# Fitting a nanobody to a DUF433 domain-containing protein

This site on a bacterial DUF433 domain-containing protein posed a mixed chemical problem. Its helices offered aromatic and aliphatic surface, while nearby acids, arginines and loop backbone needed polar partners. A nanobody had to accommodate both.

Target: MVASIDIGTLITRDPKLHSGRPIIAGTGTSVGRIAALYKQGYSAEEIAADKPHLTLVQIYAALTYYHANQAEIDTDLAEEQAAYEELAALHYSKQHQQ

Starting nanobody: EVQLVESGGGVVQPGGSLRLSCAASGSISDDLVSAWYRQAPGKQRELVALISALGKTKSADSVKGRFTISRVNAKDTVYLQMNSLRPEDTALYYCYMLDPGRGGNIEYWGQGTLVTVSS

Folding the sequences together gives this model.
């Protein structure tokens, strides 16, 4: 038996994962992660090849969500980058303490 | 509920190598900003190496060229490859992961794995 996929269920939120950021349902993979790869120039097919636990349908759903909600996801990506930079800055400051 | 479990610590001679592993349990299957910290007796904890969600890395100057942080997504595992070990590298090594959040980050810490470099 093959049932039609309700594509509206492919993206969800879980407050226990990524602080409720959009994720691919049934996984811990955020829309932001997929969007970041896409923005670096990777195609959906290239992303699927790199992430064999994800289907092409799931990746396209994440990209569709991103294009419909770019401001939200871009904010999520900026927060992730800021967290990385904050940690990197603490490392730099630690090395130059004396 | 996420737990970080480090392994791979031990006693090694100067010039030797060790590979530390940090396995994340629970619902994490996305790449988190991850790091290794260390704390030697009587010293403050210091950042050793950092890896971004997209794989960009940075290392402390004291270990640059000797230690390499890496990640394997299929295993939810972060590694620290430690080469050319010196007695001053002796410390308790902690795994750290950060899940950036709206209005606040969620931080995960391991219990630590001991590395002793001695003749």
């Amino acid at each position: 038996m093959v049932a039609s996929i309700d594509i509206g269920t492919l993206i969800t939120r879980d407050p226990k994962l990524h602080s409720g950021r959009p994720i691919i349902a049934g996984t811990g993979t955020s829309v932001g992660r997929i969007a970041a790869l896409y923005k670096q120039g990777y195609s959906a097919e290239e992303i699927a090849a790199d992430k064999p636990h994800l289907t092409l349908v799931q990746i396209y759903a994440a990209l569709t969500y991103y294009h419909a909600n770019q401001a939200e996801i871009d904010t999520d990506l900026a927060e992730e980058q800021a967290a990385y930079e904050e940690l990197a800055a603490l490392h730099y400051s630690k090395q130059h303490q004396q | 509920e996420v737990q970080l479990v480090e392994s791979g610590g031990g006693v090694v001679q100067p010039g030797g190598s060790l590979r530390l592993s940090c396995a994340a349990s629970g619902s994490i299957s996305d790449d988190l900003v991850s790091a290794w910290y260390r704390q030697a007796p009587g010293k403050q904890r210091e950042l050793v190496a950092l890896i971004s969600a997209l794989g960009k890395t940075k290392s402390a100057d004291s270990v640059k060229g000797r230690f390499t942080i890496s990640r394997v997504n299929a295993k939810d595992t972060v590694y620290l490859q430690m080469n050319s070990l010196r007695p001053e590298d002796t410390a308790l090594y902690y795994c750290y992961m950060l899940d950036p959040g709206r209005g606040g980050n969620i931080e995960y810490w391991g219990q630590g794995t001991l590395v002793t470099v001695s003749s």

All structures and binding calls here came from prediction rather than measurement. Each candidate was built from the working design, the best so far, and compared with it. Numbering is sequential along each chain, without an antibody scheme, and residues belong to the binder unless labelled as the target's.

## D30Y, L50F and N105H

Asp30 in CDR1 lay against target Gly28 and Thr29, Leu50 in CDR2 covered target Tyr84, Leu87 and Ala88, and Asn105 had no consistent contact. Relative to the working design, these mutations made a far poorer predicted binder. No reliable pose emerged, perhaps because the new rings crowded the interface.

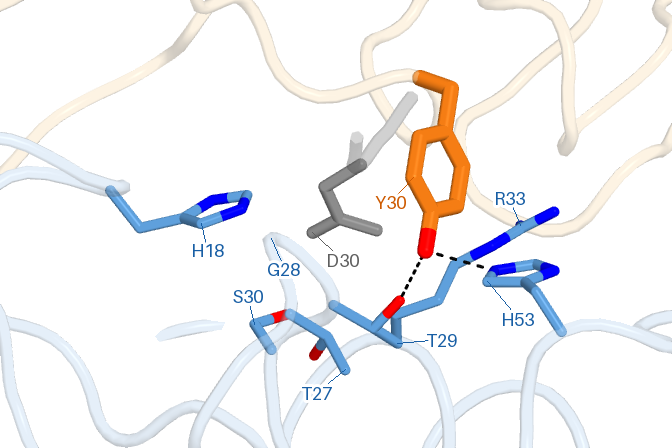
D30Y near target Gly28 and Thr29, with the old side chain gray, the new one orange and target residues blue. Only one of the repeated predictions is pictured each time, with dashes for its possible hydrogen bonds; some don't hold up in repeat predictions, and the text doesn't count them.

## D30E and L32E

Asp30 rested on the same target loop, and Leu32 grazed target His18. The predicted binding call weakened, and the candidate was dropped. Its placement was uncertain, leaving neither glutamate clearly responsible.

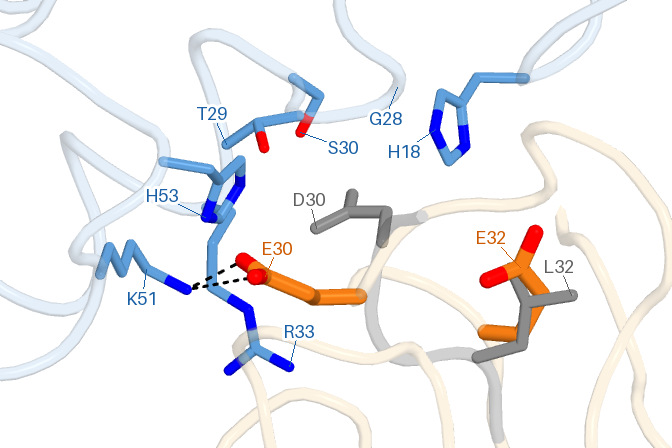
D30E and L32E near target His18, Gly28 and Thr29.

## V33I and A53P

Val33 in CDR1 touched target Tyr84, and Ala53 in CDR2 touched target Glu80. The modelled association was stronger, so this became the working design. Ile33 now also reached target Ala83, Pro53 added target Arg33, and Asp30 gained a salt bridge to target Lys51. Slightly larger nonpolar side chains plausibly filled space better, though their contributions were not separated.

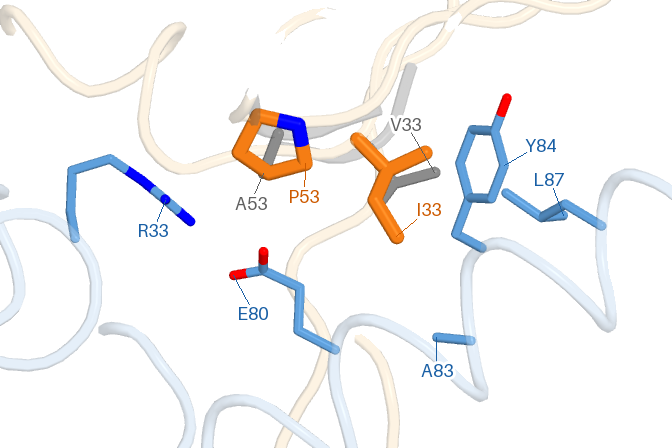
V33I and A53P beside target Arg33, Glu80, Ala83 and Tyr84.

## D31S and K58V

Asp31 hydrogen-bonded to target Ser30 and packed against target His18, Thr29 and Arg33, while Lys58 leaned on target Ala88. Predicted affinity decreased. Ser31 kept only a hydrogen bond to target Ser30, and Val58 merely brushed target Tyr84, suggesting that the shorter side chains lacked reach.

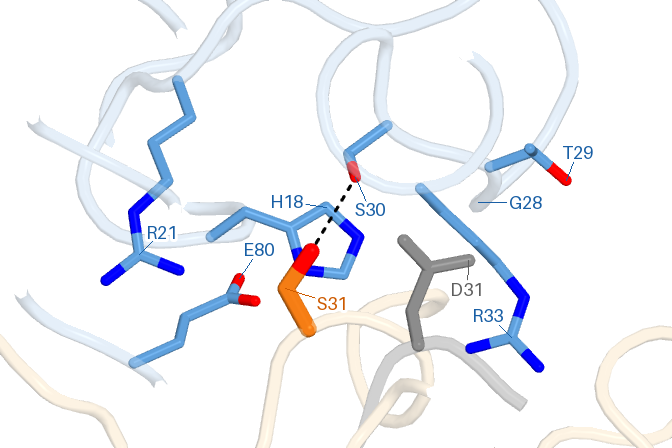
D31S among target His18, Thr29, Ser30 and Arg33.

## S52N and P53G

Ser52 sat against target Tyr84, and Pro53 against target Arg33 and Glu80. These mutations made a roughly equivalent predicted binder and were not retained. Asn52 preserved the tyrosine contact, while Gly53 only grazed target Arg33. The proline's packing thus seemed dispensable here, although a new contact between framework Ala74 and target Pro52 may have compensated.

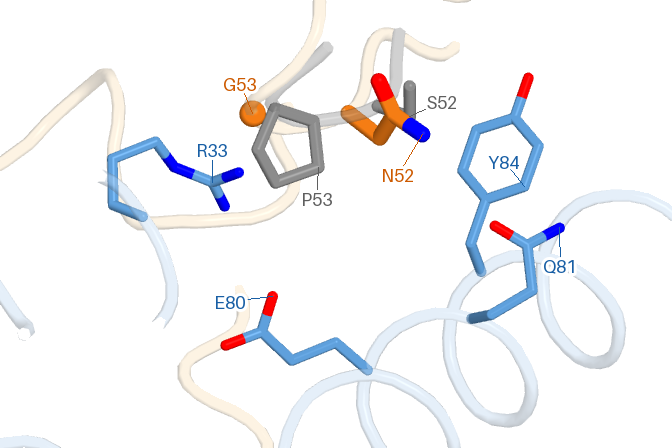
S52N and P53G near target Arg33, Glu80 and Tyr84.

## I28T, K56Q and G101R

Ile28 contacted target His18 and Gly28. Lys56 packed and hydrogen-bonded with target Tyr84 and formed a salt bridge with target Glu85, while Gly101 in CDR3 skimmed target Ser19, Arg21 and Glu79. The computed binding call weakened. Arg101 gained a hydrogen bond to target Ser19, but the salt bridge vanished and Asp99 lost its hydrogen bonds to target His18. Those losses may have outweighed the gain in this combination.

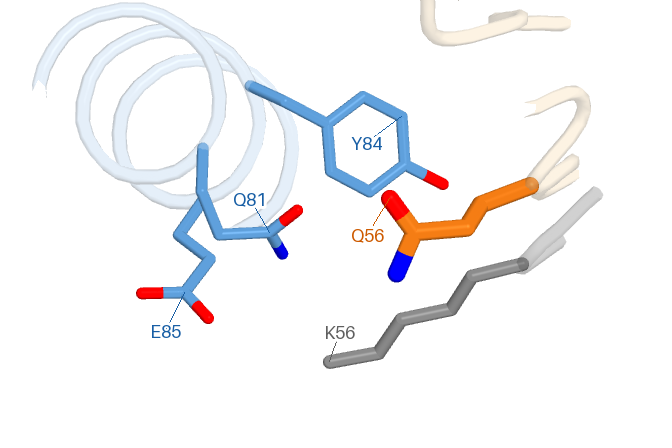
K56Q beside target Gln81, Tyr84 and Glu85.

## D31A, I51F and L98V

Asp31 held the target loop around Ser30, Ile51 scarcely met target Tyr84, and Leu98 in CDR3 packed against target Leu87. The predicted association was much weaker, with no dependable pose. Alanine could not supply aspartate's side-chain hydrogen bonds, but either other mutation might also have contributed.

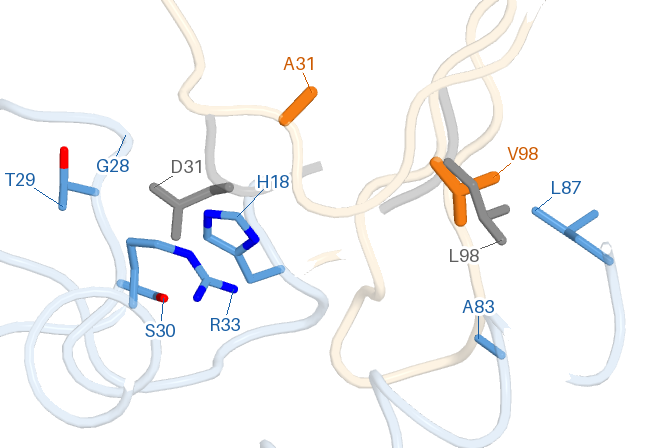
D31A and L98V, overlaid on the working design's pose, near target Ser30, Arg33 and Leu87.

## I33H and Y96D

Ile33 covered target Ala83 and Tyr84, and Tyr96 lay against target Leu87. Predicted affinity fell sharply. No convincing complex formed in the model, consistent with the cost of placing polar or charged groups against a nonpolar helix face.

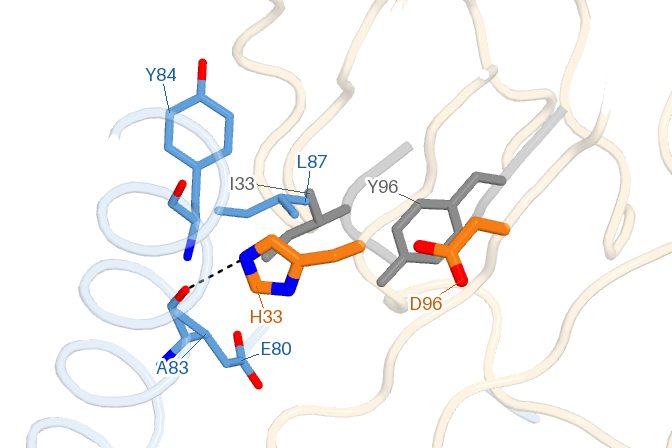
I33H and Y96D facing target Ala83, Tyr84 and Leu87.

## L98P and G101Q

Leu98 touched target Leu87, while Gly101 lay lightly against target Ser19, Arg21 and Glu79. These mutations made a far poorer predicted binder, without a trustworthy pose. Proline restricts the backbone and removes an amide hydrogen, so it may have distorted CDR3.

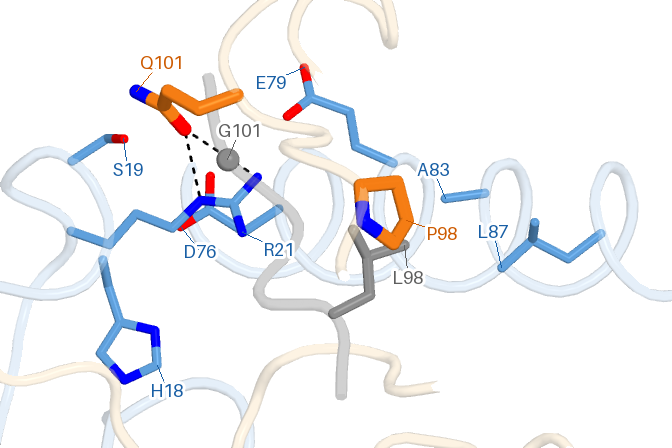
L98P and G101Q near target Ser19, Arg21 and Leu87.

## I28T, K56Q and D99L

Ile28 met target His18 and Gly28, Lys56 engaged target Tyr84 and Glu85, and Asp99 hydrogen-bonded to target His18. The predicted binding call improved, and all three mutations were carried forward. Thr28 and Leu99 made only glancing contacts, Gln56 kept the backbone hydrogen bond to target Tyr84, and Asp30 gained hydrogen bonds to target Gly28 and Thr29.

The earlier I28T and K56Q candidate differed only in having Asp99 and Arg101. Both lost the Glu85 salt bridge and Asp99's hydrogen bonds, so those losses alone could not explain the earlier decline. Leucine may have suited position 99 better than an unpaired carboxylate.

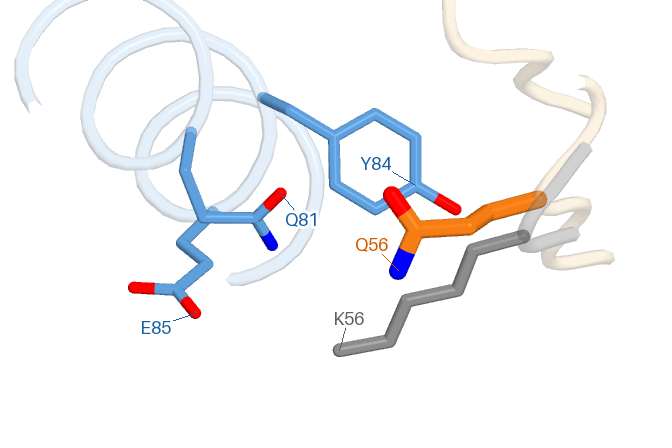
K56Q alongside target Tyr84 and Glu85.

## L54D and G101R

Leu54 in CDR2 rested on target Ala36 and Leu37, and Gly101 still skimmed target Ser19, Arg21 and Glu79. The modelled association was stronger, making this the working design. Asp54 formed a salt bridge with target Arg33, despite lying near the like-charged target Glu80. Arg101 packed against target Ser19, and Arg102 gained a hydrogen bond to the backbone of target Gly20. Either mutation could have helped, and G101R's earlier showing suggested that its effect depended on its company.

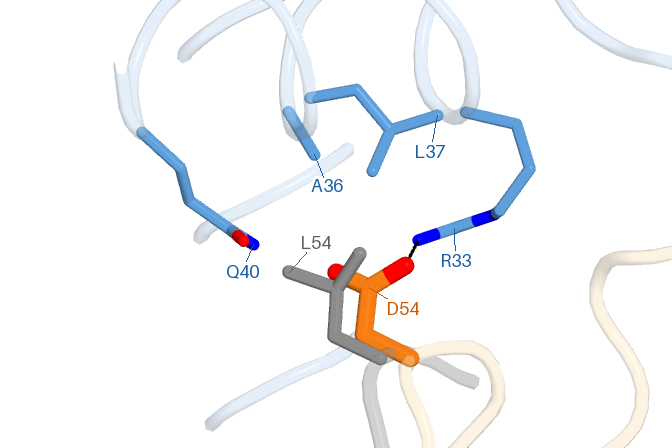
L54D near target Arg33, Ala36 and Leu37.

## S29Y, L50Q and L98F

Ser29 brushed target Leu17 and Gly28, Leu50 covered target Tyr84, Leu87 and Ala88, and Leu98 touched target Leu87. Predicted affinity decreased greatly. Tyr29 found no consistent partner, Gln50 lost target Ala88 but hydrogen-bonded to the backbone of target Tyr84, and Phe98 added target Ala83. Burying a polar amide may have been costly, and the added contacts did not rescue the candidate.

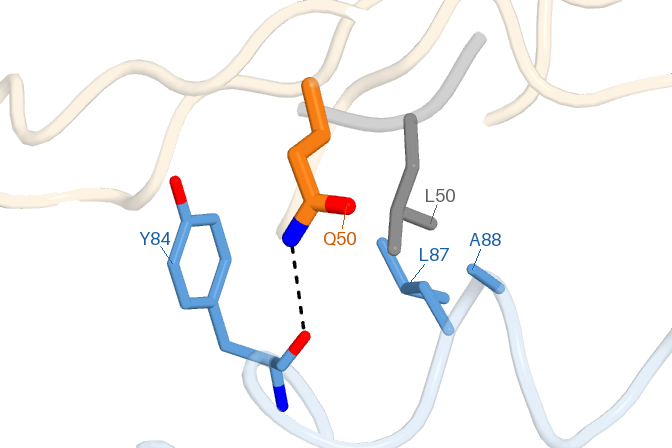
L50Q against target Tyr84, Leu87 and Ala88.

## S52F and L99M

Ser52 adjoined target Tyr84, and Leu99 grazed target Leu17. These mutations made a much poorer predicted binder, with no reliable placement. Since asparagine had been tolerated at position 52, a phenyl ring may have exceeded the available room.

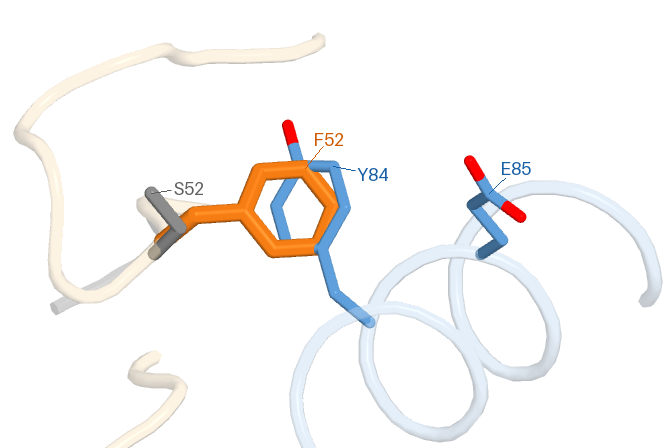
S52F, overlaid on the working design's pose, beside target Tyr84 and Glu85.

## S29T and I33R

Ser29 lightly touched target Leu17 and Gly28, while Ile33 packed against target Ala83 and Tyr84. The computed binding call weakened severely, and the pose was unresolved. Arginine, like histidine before it, probably suited this nonpolar spot poorly, though neither was tested alone.

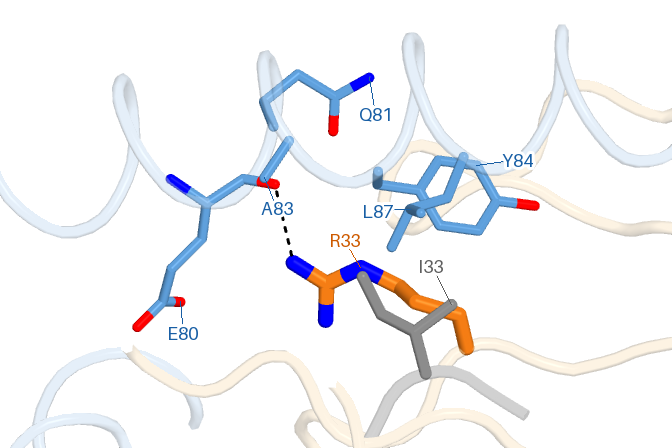
I33R near target Glu80, Ala83 and Tyr84.

## T28F and P53K

Thr28 grazed target Leu17 and Gly28, and Pro53 lay against target Arg33 and Glu80. The predicted association was far weaker, and no credible pose was found. Lysine may have been too long or been repelled by target Arg33, but the bulky Phe28 was another possible cause.

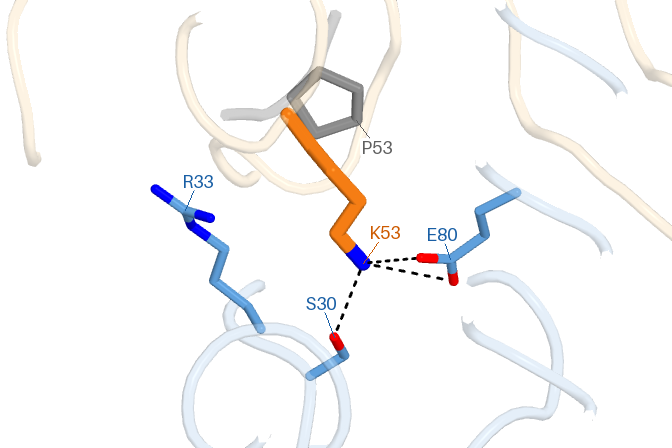
P53K near target Ser30, Arg33 and Glu80.

## L50P and R102L

Leu50 covered target Tyr84, Leu87 and Ala88. Arg102 in CDR3 formed salt bridges with target Glu72 and Asp76 and hydrogen bonds with the backbone of target Ser19 and Gly20. Predicted affinity dropped steeply. Pro50 retained the leucine's partners, whereas Leu102 had no lasting contact. Loss of the arginine's network was the likelier cause, although proline could also have strained the strand.

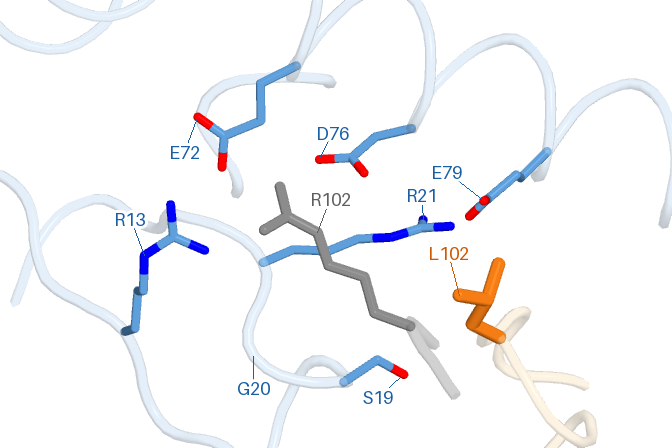
R102L near target Ser19, Gly20, Glu72 and Asp76.

## T28I and S59G

Thr28 brushed target Leu17 and Gly28, and Ser59 had no consistent contact. These mutations made a poorer predicted binder. Ile28 only grazed target Gly28, Gly59 made no steady contact, and Arg102 lost its hold on target Gly20 and its packing against target Glu72. Contacts at the mutated positions did not explain the decline.

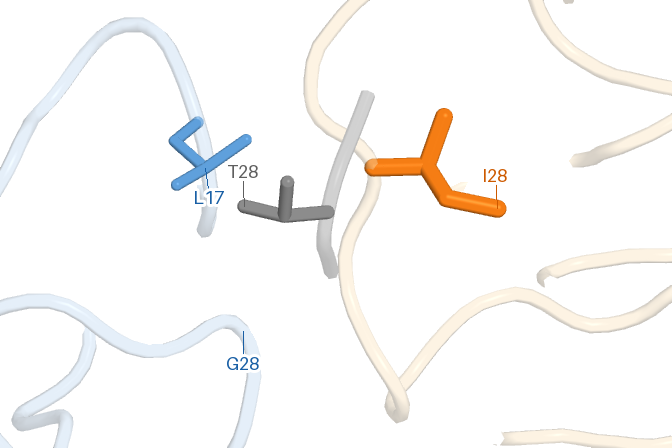
T28I beside target Leu17 and Gly28.

## What the target wanted from a binder

The best design carried I28T, V33I, A53P, L54D, K56Q, D99L and G101R. It was predicted to bind far better than the starting nanobody, through a confidently modelled interface.

Final nanobody: EVQLVESGGGVVQPGGSLRLSCAASGSTSDDLISAWYRQAPGKQRELVALISPDGQTKSADSVKGRFTISRVNAKDTVYLQMNSLRPEDTALYYCYMLLPRRGGNIEYWGQGTLVTVSS

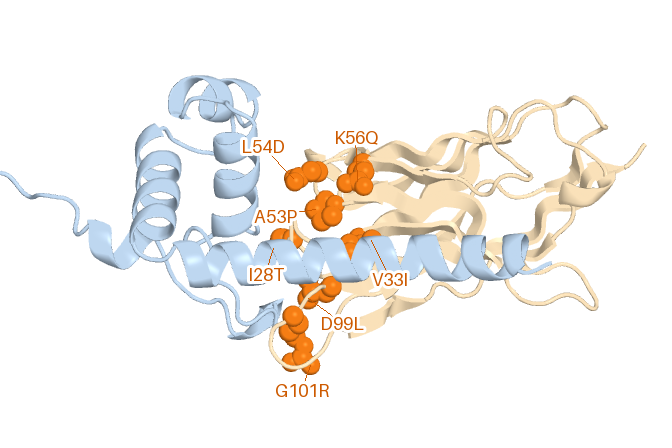
The whole final complex, with the target pale blue, the binder pale orange and side chains differing from the start as orange spheres.

The predictions favored nonpolar packing on the target helix bearing Ala83, Tyr84, Leu87 and Ala88, supplied by aliphatic Ile33, Leu50 and Leu98 and aromatic Tyr96. Compact residues suited positions 52 and 53, and Lys58 provided the reach to target Ala88.

Around that patch they favored matched polar groups: Asp30 and Asp31 hydrogen-bonding to the target loop from Gly28 to Ser30, Asp31 and Asp54 pairing with target Arg33, and Arg102 joining target Glu72 and Asp76 to the loop at target Ser19 and Gly20.

They disfavored candidates with polar or charged groups on the nonpolar patch, bulky residues at 52 or 53, proline at 50 or 98, or replacements for Asp30, Asp31 or Arg102. Because every candidate combined mutations, these preferences remained inferences about individual positions.